Engineer: The target is a DUF6415 family natural product biosynthesis protein from an unclassified Streptomyces: MSSTRADLNTGTALVTKVLVPYNQKPGEGEIAGLVDALLSHGEFLLADVAQVPEAAAALDDWHTLATGGPEDNPMGNWNYARGLARTIRTLHRVLVSRTGDRLAFVSRPGLPPLAPERAAGHPL

The starting binder is a nanobody: EVQLQASGGGLVQPGGSLRLSCAASGISVSKTTNSWYRQAPGKQREVVATIFRLGITIYQDSVEGRFTISRDMAKNTVYLQMNSLKPEDTAVYFCNAIRYKNGYRNYWGQGTQVTVSS

In silico complex, binder last:
Amino acid sequence: MSSTRADLNTGTALVTKVLVPYNQKPGEGEIAGLVDALLSHGEFLLADVAQVPEAAAALDDWHTLATGGPEDNPMGNWNYARGLARTIRTLHRVLVSRTGDRLAFVSRPGLPPLAPERAAGHPL
Amino acid sequence: EVQLQASGGGLVQPGGSLRLSCAASGISVSKTTNSWYRQAPGKQREVVATIFRLGITIYQDSVEGRFTISRDMAKNTVYLQMNSLKPEDTAVYFCNAIRYKNGYRNYWGQGTQVTVSS
Repeated sequence: MSSTRADLNTGTALVTKVLVPYNQKPGEGEIAGLVDALLSHGEFLLADVAQVPEAAAALDDWHTLATGGPEDNPMGNWNYARGLARTIRTLHRVLVSRTGDRLAFVSRPGLPPLAPERAAGHPL
Repeated sequence: EVQLQASGGGLVQPGGSLRLSCAASGISVSKTTNSWYRQAPGKQREVVATIFRLGITIYQDSVEGRFTISRDMAKNTVYLQMNSLKPEDTAVYFCNAIRYKNGYRNYWGQGTQVTVSS
């Protein structure tokens, strides 16, 4: 199932809740819920990003995190949640960039196409 | 009690094939993310292949196109089909299951030795 704008907004809300200063670390019960939500959201994104070349590095990072799990120390679960959130943020940026690339590419009749203004490579 | 039982390892010549099995009890493979890891002597354990709860698979670059992870819900078993085996695939292979509900839970099976040698 492909992601929608509402799904991306939900994931952004999760990321914002997690990527806070360390003195705002929630209790372990809340962290466990956030990890579950982050992992579920990341899985949901996989169908959209699996064949997107620009997402390959973040997908590899996701794979490593999702399978490696938290470190066994007092901050392990929180650091894990934060790592998941950073990776999801990157996946979101890639997905948003593709939408922006479509919107930035405006056909001009009789003229060459404009060069993409964002993450796309610039010809030398 | 959650148990994962890996089997199917052995000695095989380069270019050969093996199928590893990981029979699960105490959890359902339909509700977990399942991976195969391998560890060669003196090296860190590394993830080889993963099948996520929704069925999407991810492979380590060195095995993509040669290995296939799959699962059988009725037998509650995860498989790793390994084709075109190379000496560098020699390692102890471990199956792993991850359950996310109420926090991250990580379960490991015993290793099964795969040796690829002339």

Where do they meet?

Analyst: On a mostly helical target surface, from about D36 to Y80. The nanobody's CDR2 covers target E43, L46 and H63, while CDR3 reaches L39, T67 and the loop at G69 and P70. Numbering is sequential along each chain. All structures and outcomes here are computed, so real binding may differ.

Engineer: What does F52A do in the binder's CDR2?

Analyst: It scores below the parent sequence, our running best. F52 rests against target E43, L46 and A66, and with alanine the binder has no reliable placement. A methyl group probably leaves that patch uncovered.

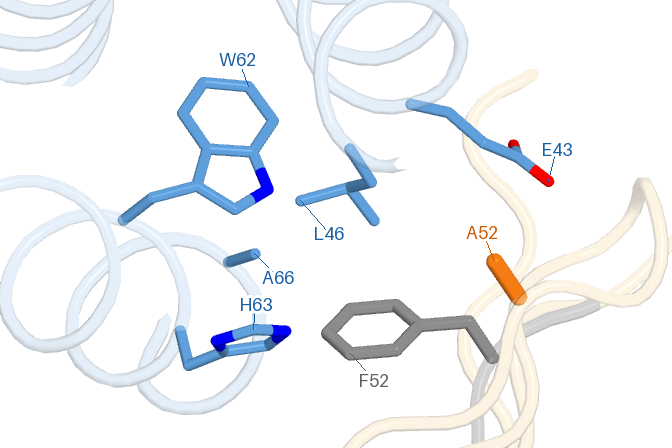
F52A near target E43, L46 and A66, with the old side chain gray, the new one orange and target residues blue. The close-ups each come from a single predicted structure, whose polar contacts are dashed; the text counts only contacts that most of the models share.

Engineer: And the longer side chain of F52Q?

Analyst: Predicted affinity falls, and the docking is uncertain. Glutamine has reach but is flexible and polar, which suggests that target L46 and A66 prefer a broad nonpolar face.

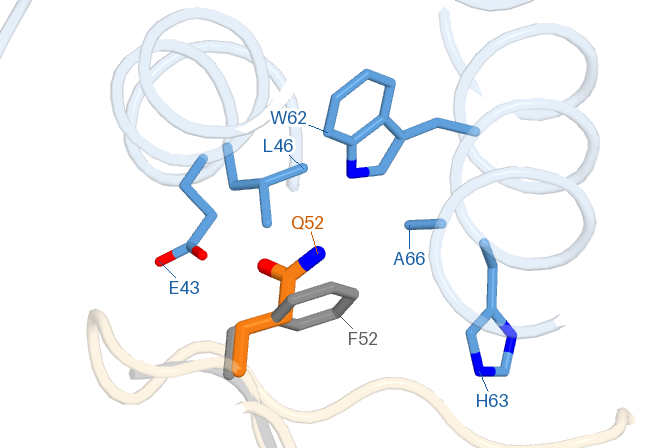
F52Q overlaid on the parent's pose, near target E43, L46 and A66.

Engineer: What about G103I in CDR3?

Analyst: The variant scores about level with the parent sequence and is not kept. Glycine only grazes target A32, and isoleucine finds no lasting partner, although binder Y100 gains a contact with target V35.

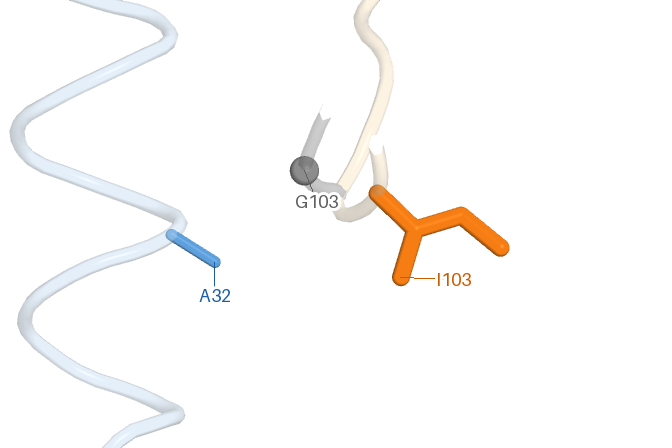
G103I beside target A32.

Engineer: Suppose G103I comes with T33K in CDR1.

Analyst: The pair underperforms in silico. Binder T33 just brushes target E43, and the variant has no dependable binding mode. Since G103I alone is neutral, lysine is the likelier cause, perhaps too long for this spot despite the acid nearby.

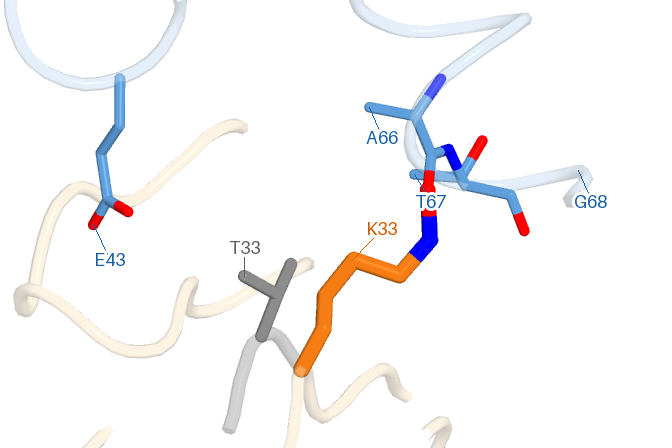
T33K near target E43, A66 and T67.

Engineer: How does R53T fare in CDR2?

Analyst: It is predicted to impair binding. Arginine forms a salt bridge with target E43 and a hydrogen bond to S40. Threonine lacks both its charge and its length, which may be why no clear complex emerges.

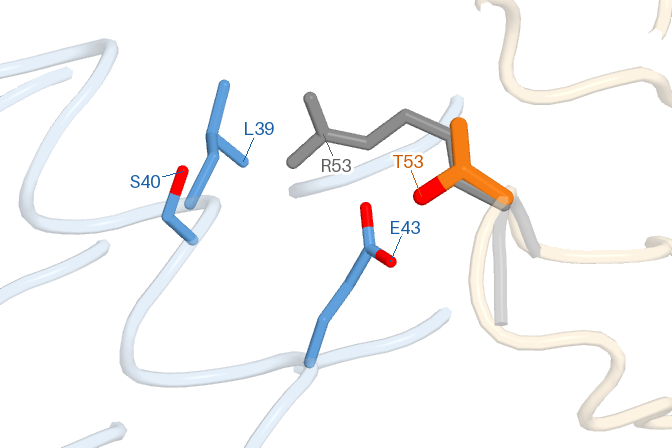
R53T overlaid on the parent's pose, near target S40 and E43.

Engineer: Take I58M in CDR2 together with Y100R in CDR3.

Analyst: The modelled interaction gets weaker. In the parent sequence, I58 lies against target L59 and H63, and Y100 against target L39. Both replacements are long and flexible, but the variant's position is too uncertain to blame either.

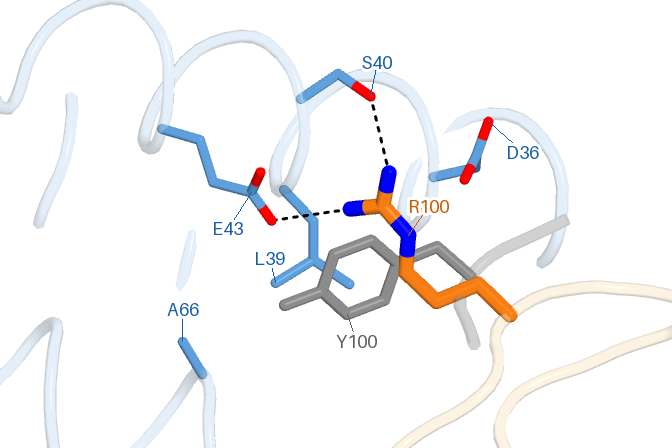
Y100R near target D36, L39 and E43.

Engineer: What happens with I58Q alone?

Analyst: This variant scores below the parent sequence, with no trustworthy placement. A polar amide is probably a poor substitute for isoleucine's hydrocarbon against target L59 and the H63 ring.

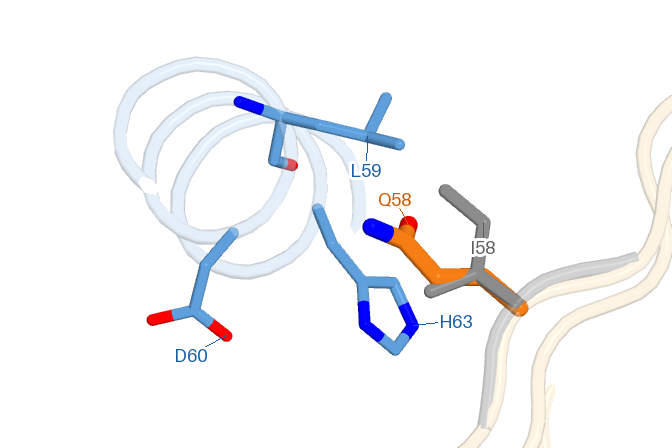
I58Q overlaid on the parent's pose, near target L59 and H63.

Engineer: And Y100T?

Analyst: Predicted affinity rises sharply, and this becomes the parent sequence. Tyrosine touches only target L39, whereas threonine keeps that contact, nestles against target D36 and hydrogen-bonds to it. Binder Y104 now reaches L39 too. A short side chain seems to place its hydroxyl by the acid while leaving room for the neighbouring ring.

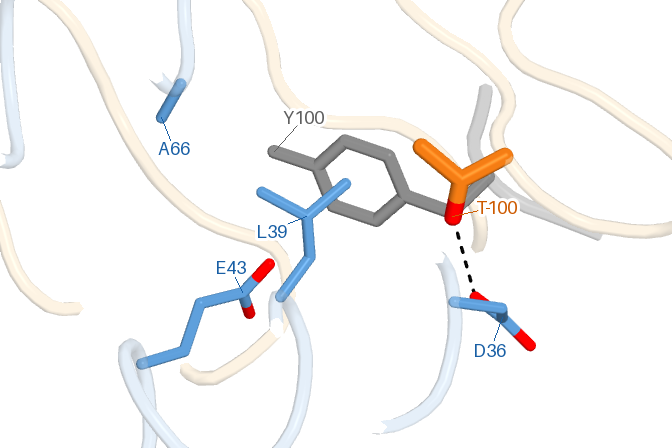
Y100T near target D36 and L39.

Engineer: With T100 in place, what do S35D in CDR1 and F52P do?

Analyst: They underperform badly in silico, leaving the docking unresolved. Proline removes the ring that covers target E43, L46 and A66, while aspartate puts a charge where serine skims target T67. Either could hurt, and their effects cannot be separated.

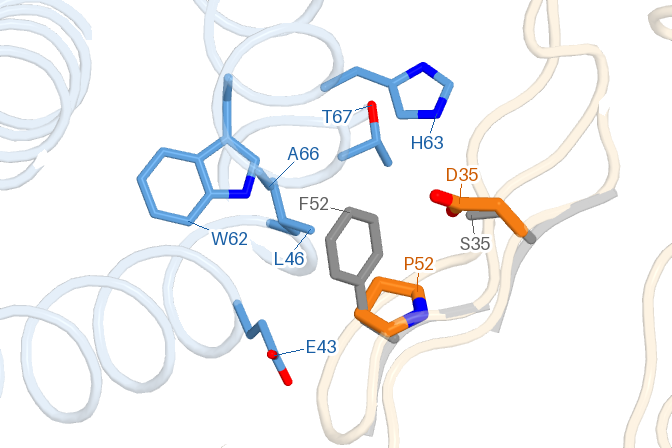
F52P and S35D overlaid on the parent's pose, near target E43, L46, A66 and T67.

Engineer: How about I58T with T100D?

Analyst: The modelled interaction gets much weaker. The binder adopts a different pose, trading position 58's contacts with target L59 and H63, and position 100's with D36 and L39, for faint touches on G29 and S40. Repulsion between binder D100 and target D36 is plausible, but so is the loss of nonpolar surface at 58.

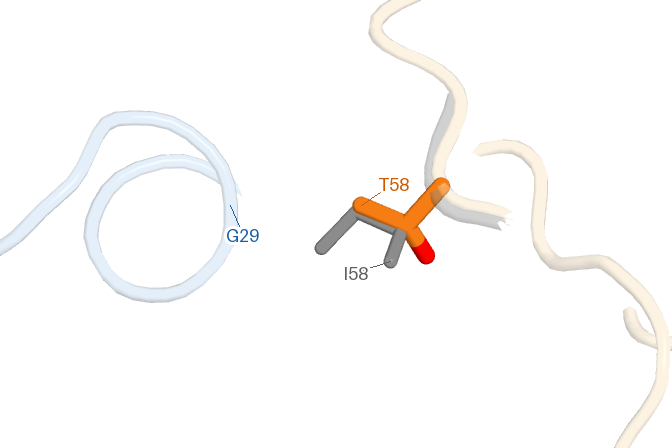
I58T near target G29, with the old binder laid onto the new pose.

Engineer: What comes of T50Y in CDR2 plus Y104R?

Analyst: Together they score far below the parent sequence. Binder T50 hydrogen-bonds to target H63 and touches T67. Binder Y104 sits against target L39, G69, P70 and Y80, with hydrogen bonds to the backbone of A66, T67 and G69. Both sets of contacts are at stake, and no convincing arrangement replaces them.

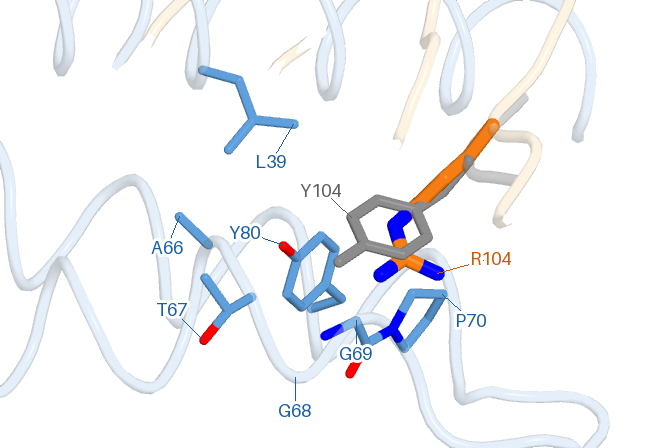
Y104R overlaid on the parent's pose, near target L39, G69, P70 and Y80.

Engineer: And T50Y by itself?

Analyst: Predicted affinity falls steeply, so this mutation suffices for a large loss without Y104R. The binder cannot be placed reliably. Tyrosine is probably too bulky for the space that threonine fills against target H63 and T67.

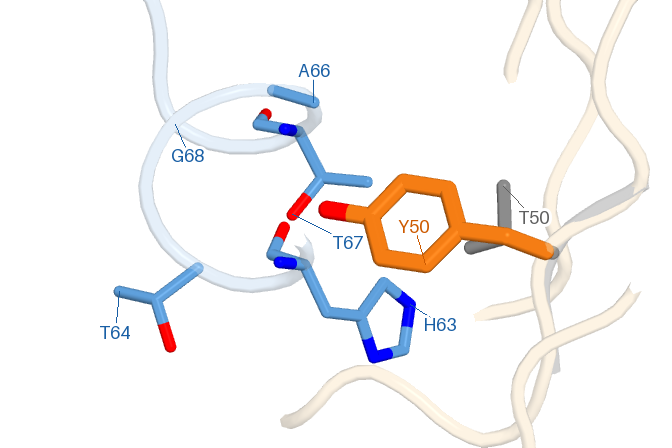
T50Y overlaid on the parent's pose, near target H63 and T67.

Engineer: What if T100Y is combined with Y104L?

Analyst: That is predicted to impair binding severely, and the complex is poorly defined. Restoring tyrosine at 100 undoes the mutation that brought the hydrogen bond to target D36. Leucine at 104 lacks the hydroxyl for bonding to the target backbone, but its share of the loss is unknown.

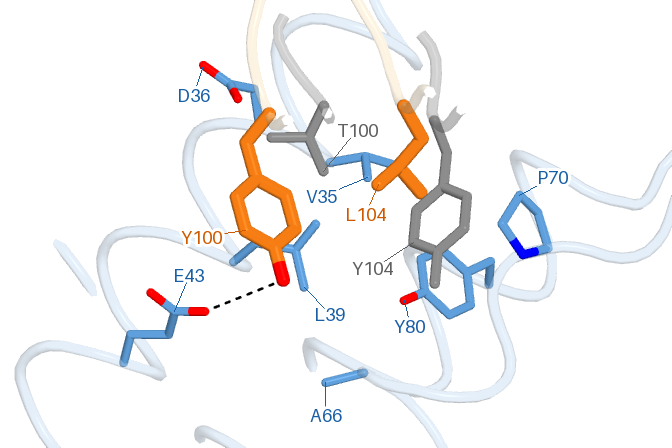
Y104L and T100Y near target D36, L39, P70 and Y80.

Engineer: How does I58L compare?

Analyst: It underperforms the parent sequence in silico. Leucine keeps target H63 but swaps L59 for L46. Binder F52 loses target A66, though framework Y37 gains a hydrogen bond to target T67. As the two side chains are isomers, shape appears to matter here as well as hydrophobicity.

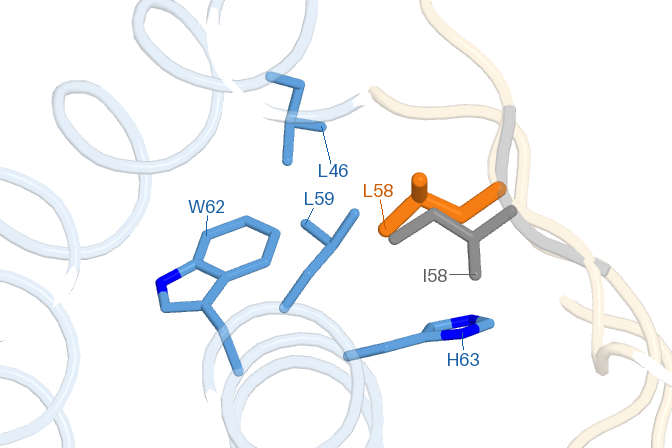
I58L near target L46, L59 and H63.

Engineer: What about L54P in CDR2 with N106Q in CDR3?

Analyst: The pair outperforms in silico and becomes the parent sequence. Asparagine has no stable partner, while the longer glutamine hydrogen-bonds to the backbone of target T67 and G68. Proline keeps leucine's contact with target E43 but drops F44. Binder T50 also loses its contact with target T67, and R53 a backbone hydrogen bond to E43. Glutamine's new bonds or a stiffer CDR2 might outweigh those losses, but neither mutation is tested alone.

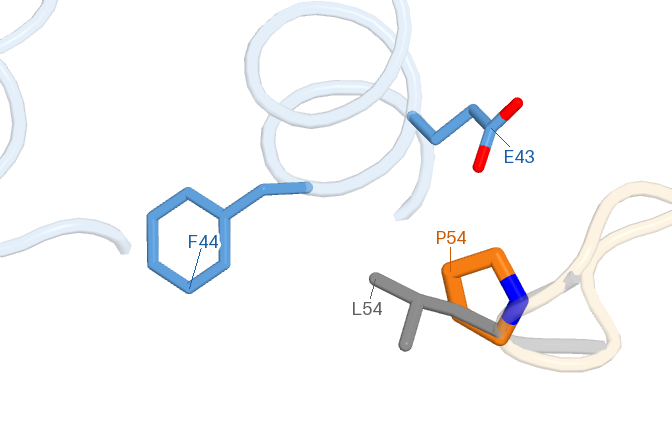
L54P near target E43 and F44.

Engineer: On that sequence, what does Y104V do?

Analyst: The modelled interaction gets far weaker, with no well-supported pose. Tyrosine spans target L39, G69, P70 and Y80 and hydrogen-bonds to the backbone of A66 and G69. Valine is probably too short to cover that surface, and its side chain cannot make such bonds.

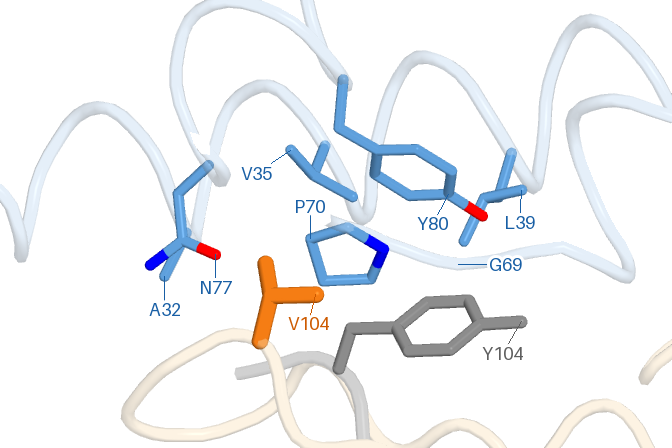
Y104V near target L39, G69, P70 and Y80.

Engineer: Which design is best overall?

Analyst: The one carrying L54P, Y100T and N106Q, which scores far above the start and has a confidently predicted interface: EVQLQASGGGLVQPGGSLRLSCAASGISVSKTTNSWYRQAPGKQREVVATIFRPGITIYQDSVEGRFTISRDMAKNTVYLQMNSLKPEDTAVYFCNAIRTKNGYRQYWGQGTQVTVSS

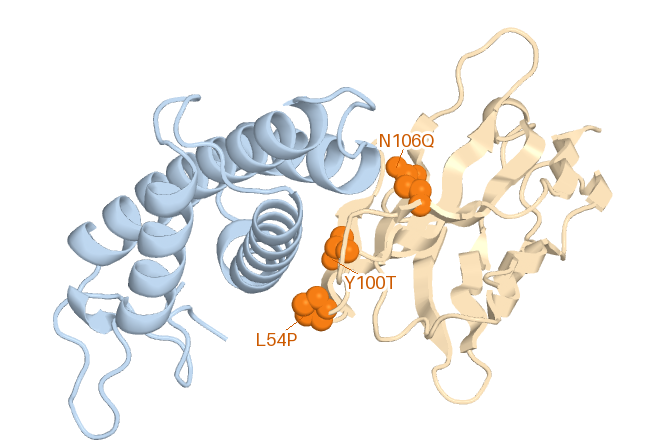
The final complex, with the target pale blue, the binder pale orange and side chains that differ from the start as orange spheres.

Engineer: So what does this target want from a binder?

Analyst: The predictions favor a nonpolar centre with polar contacts around it. That means an aromatic ring at binder position 52 over target L46 and A66, isoleucine at 58 against L59 and H63, and a small hydroxyl side chain at 50 for H63. The target's acidic edge suits arginine at binder 53, which in the final design forms salt bridges with both D36 and E43, and threonine at 100, beside D36 and L39. The target backbone from A66 to G69 offers hydrogen bonds to tyrosine at binder 104 and glutamine at 106, the latter supported only together with proline at 54.

The predictions argue against bulk at binder positions 50 and 100, small or polar replacements at 52, and even a close substitute at 58. They also disfavor giving up R53 or Y104 and, less certainly, placing lysine at 33 or an acid next to target D36.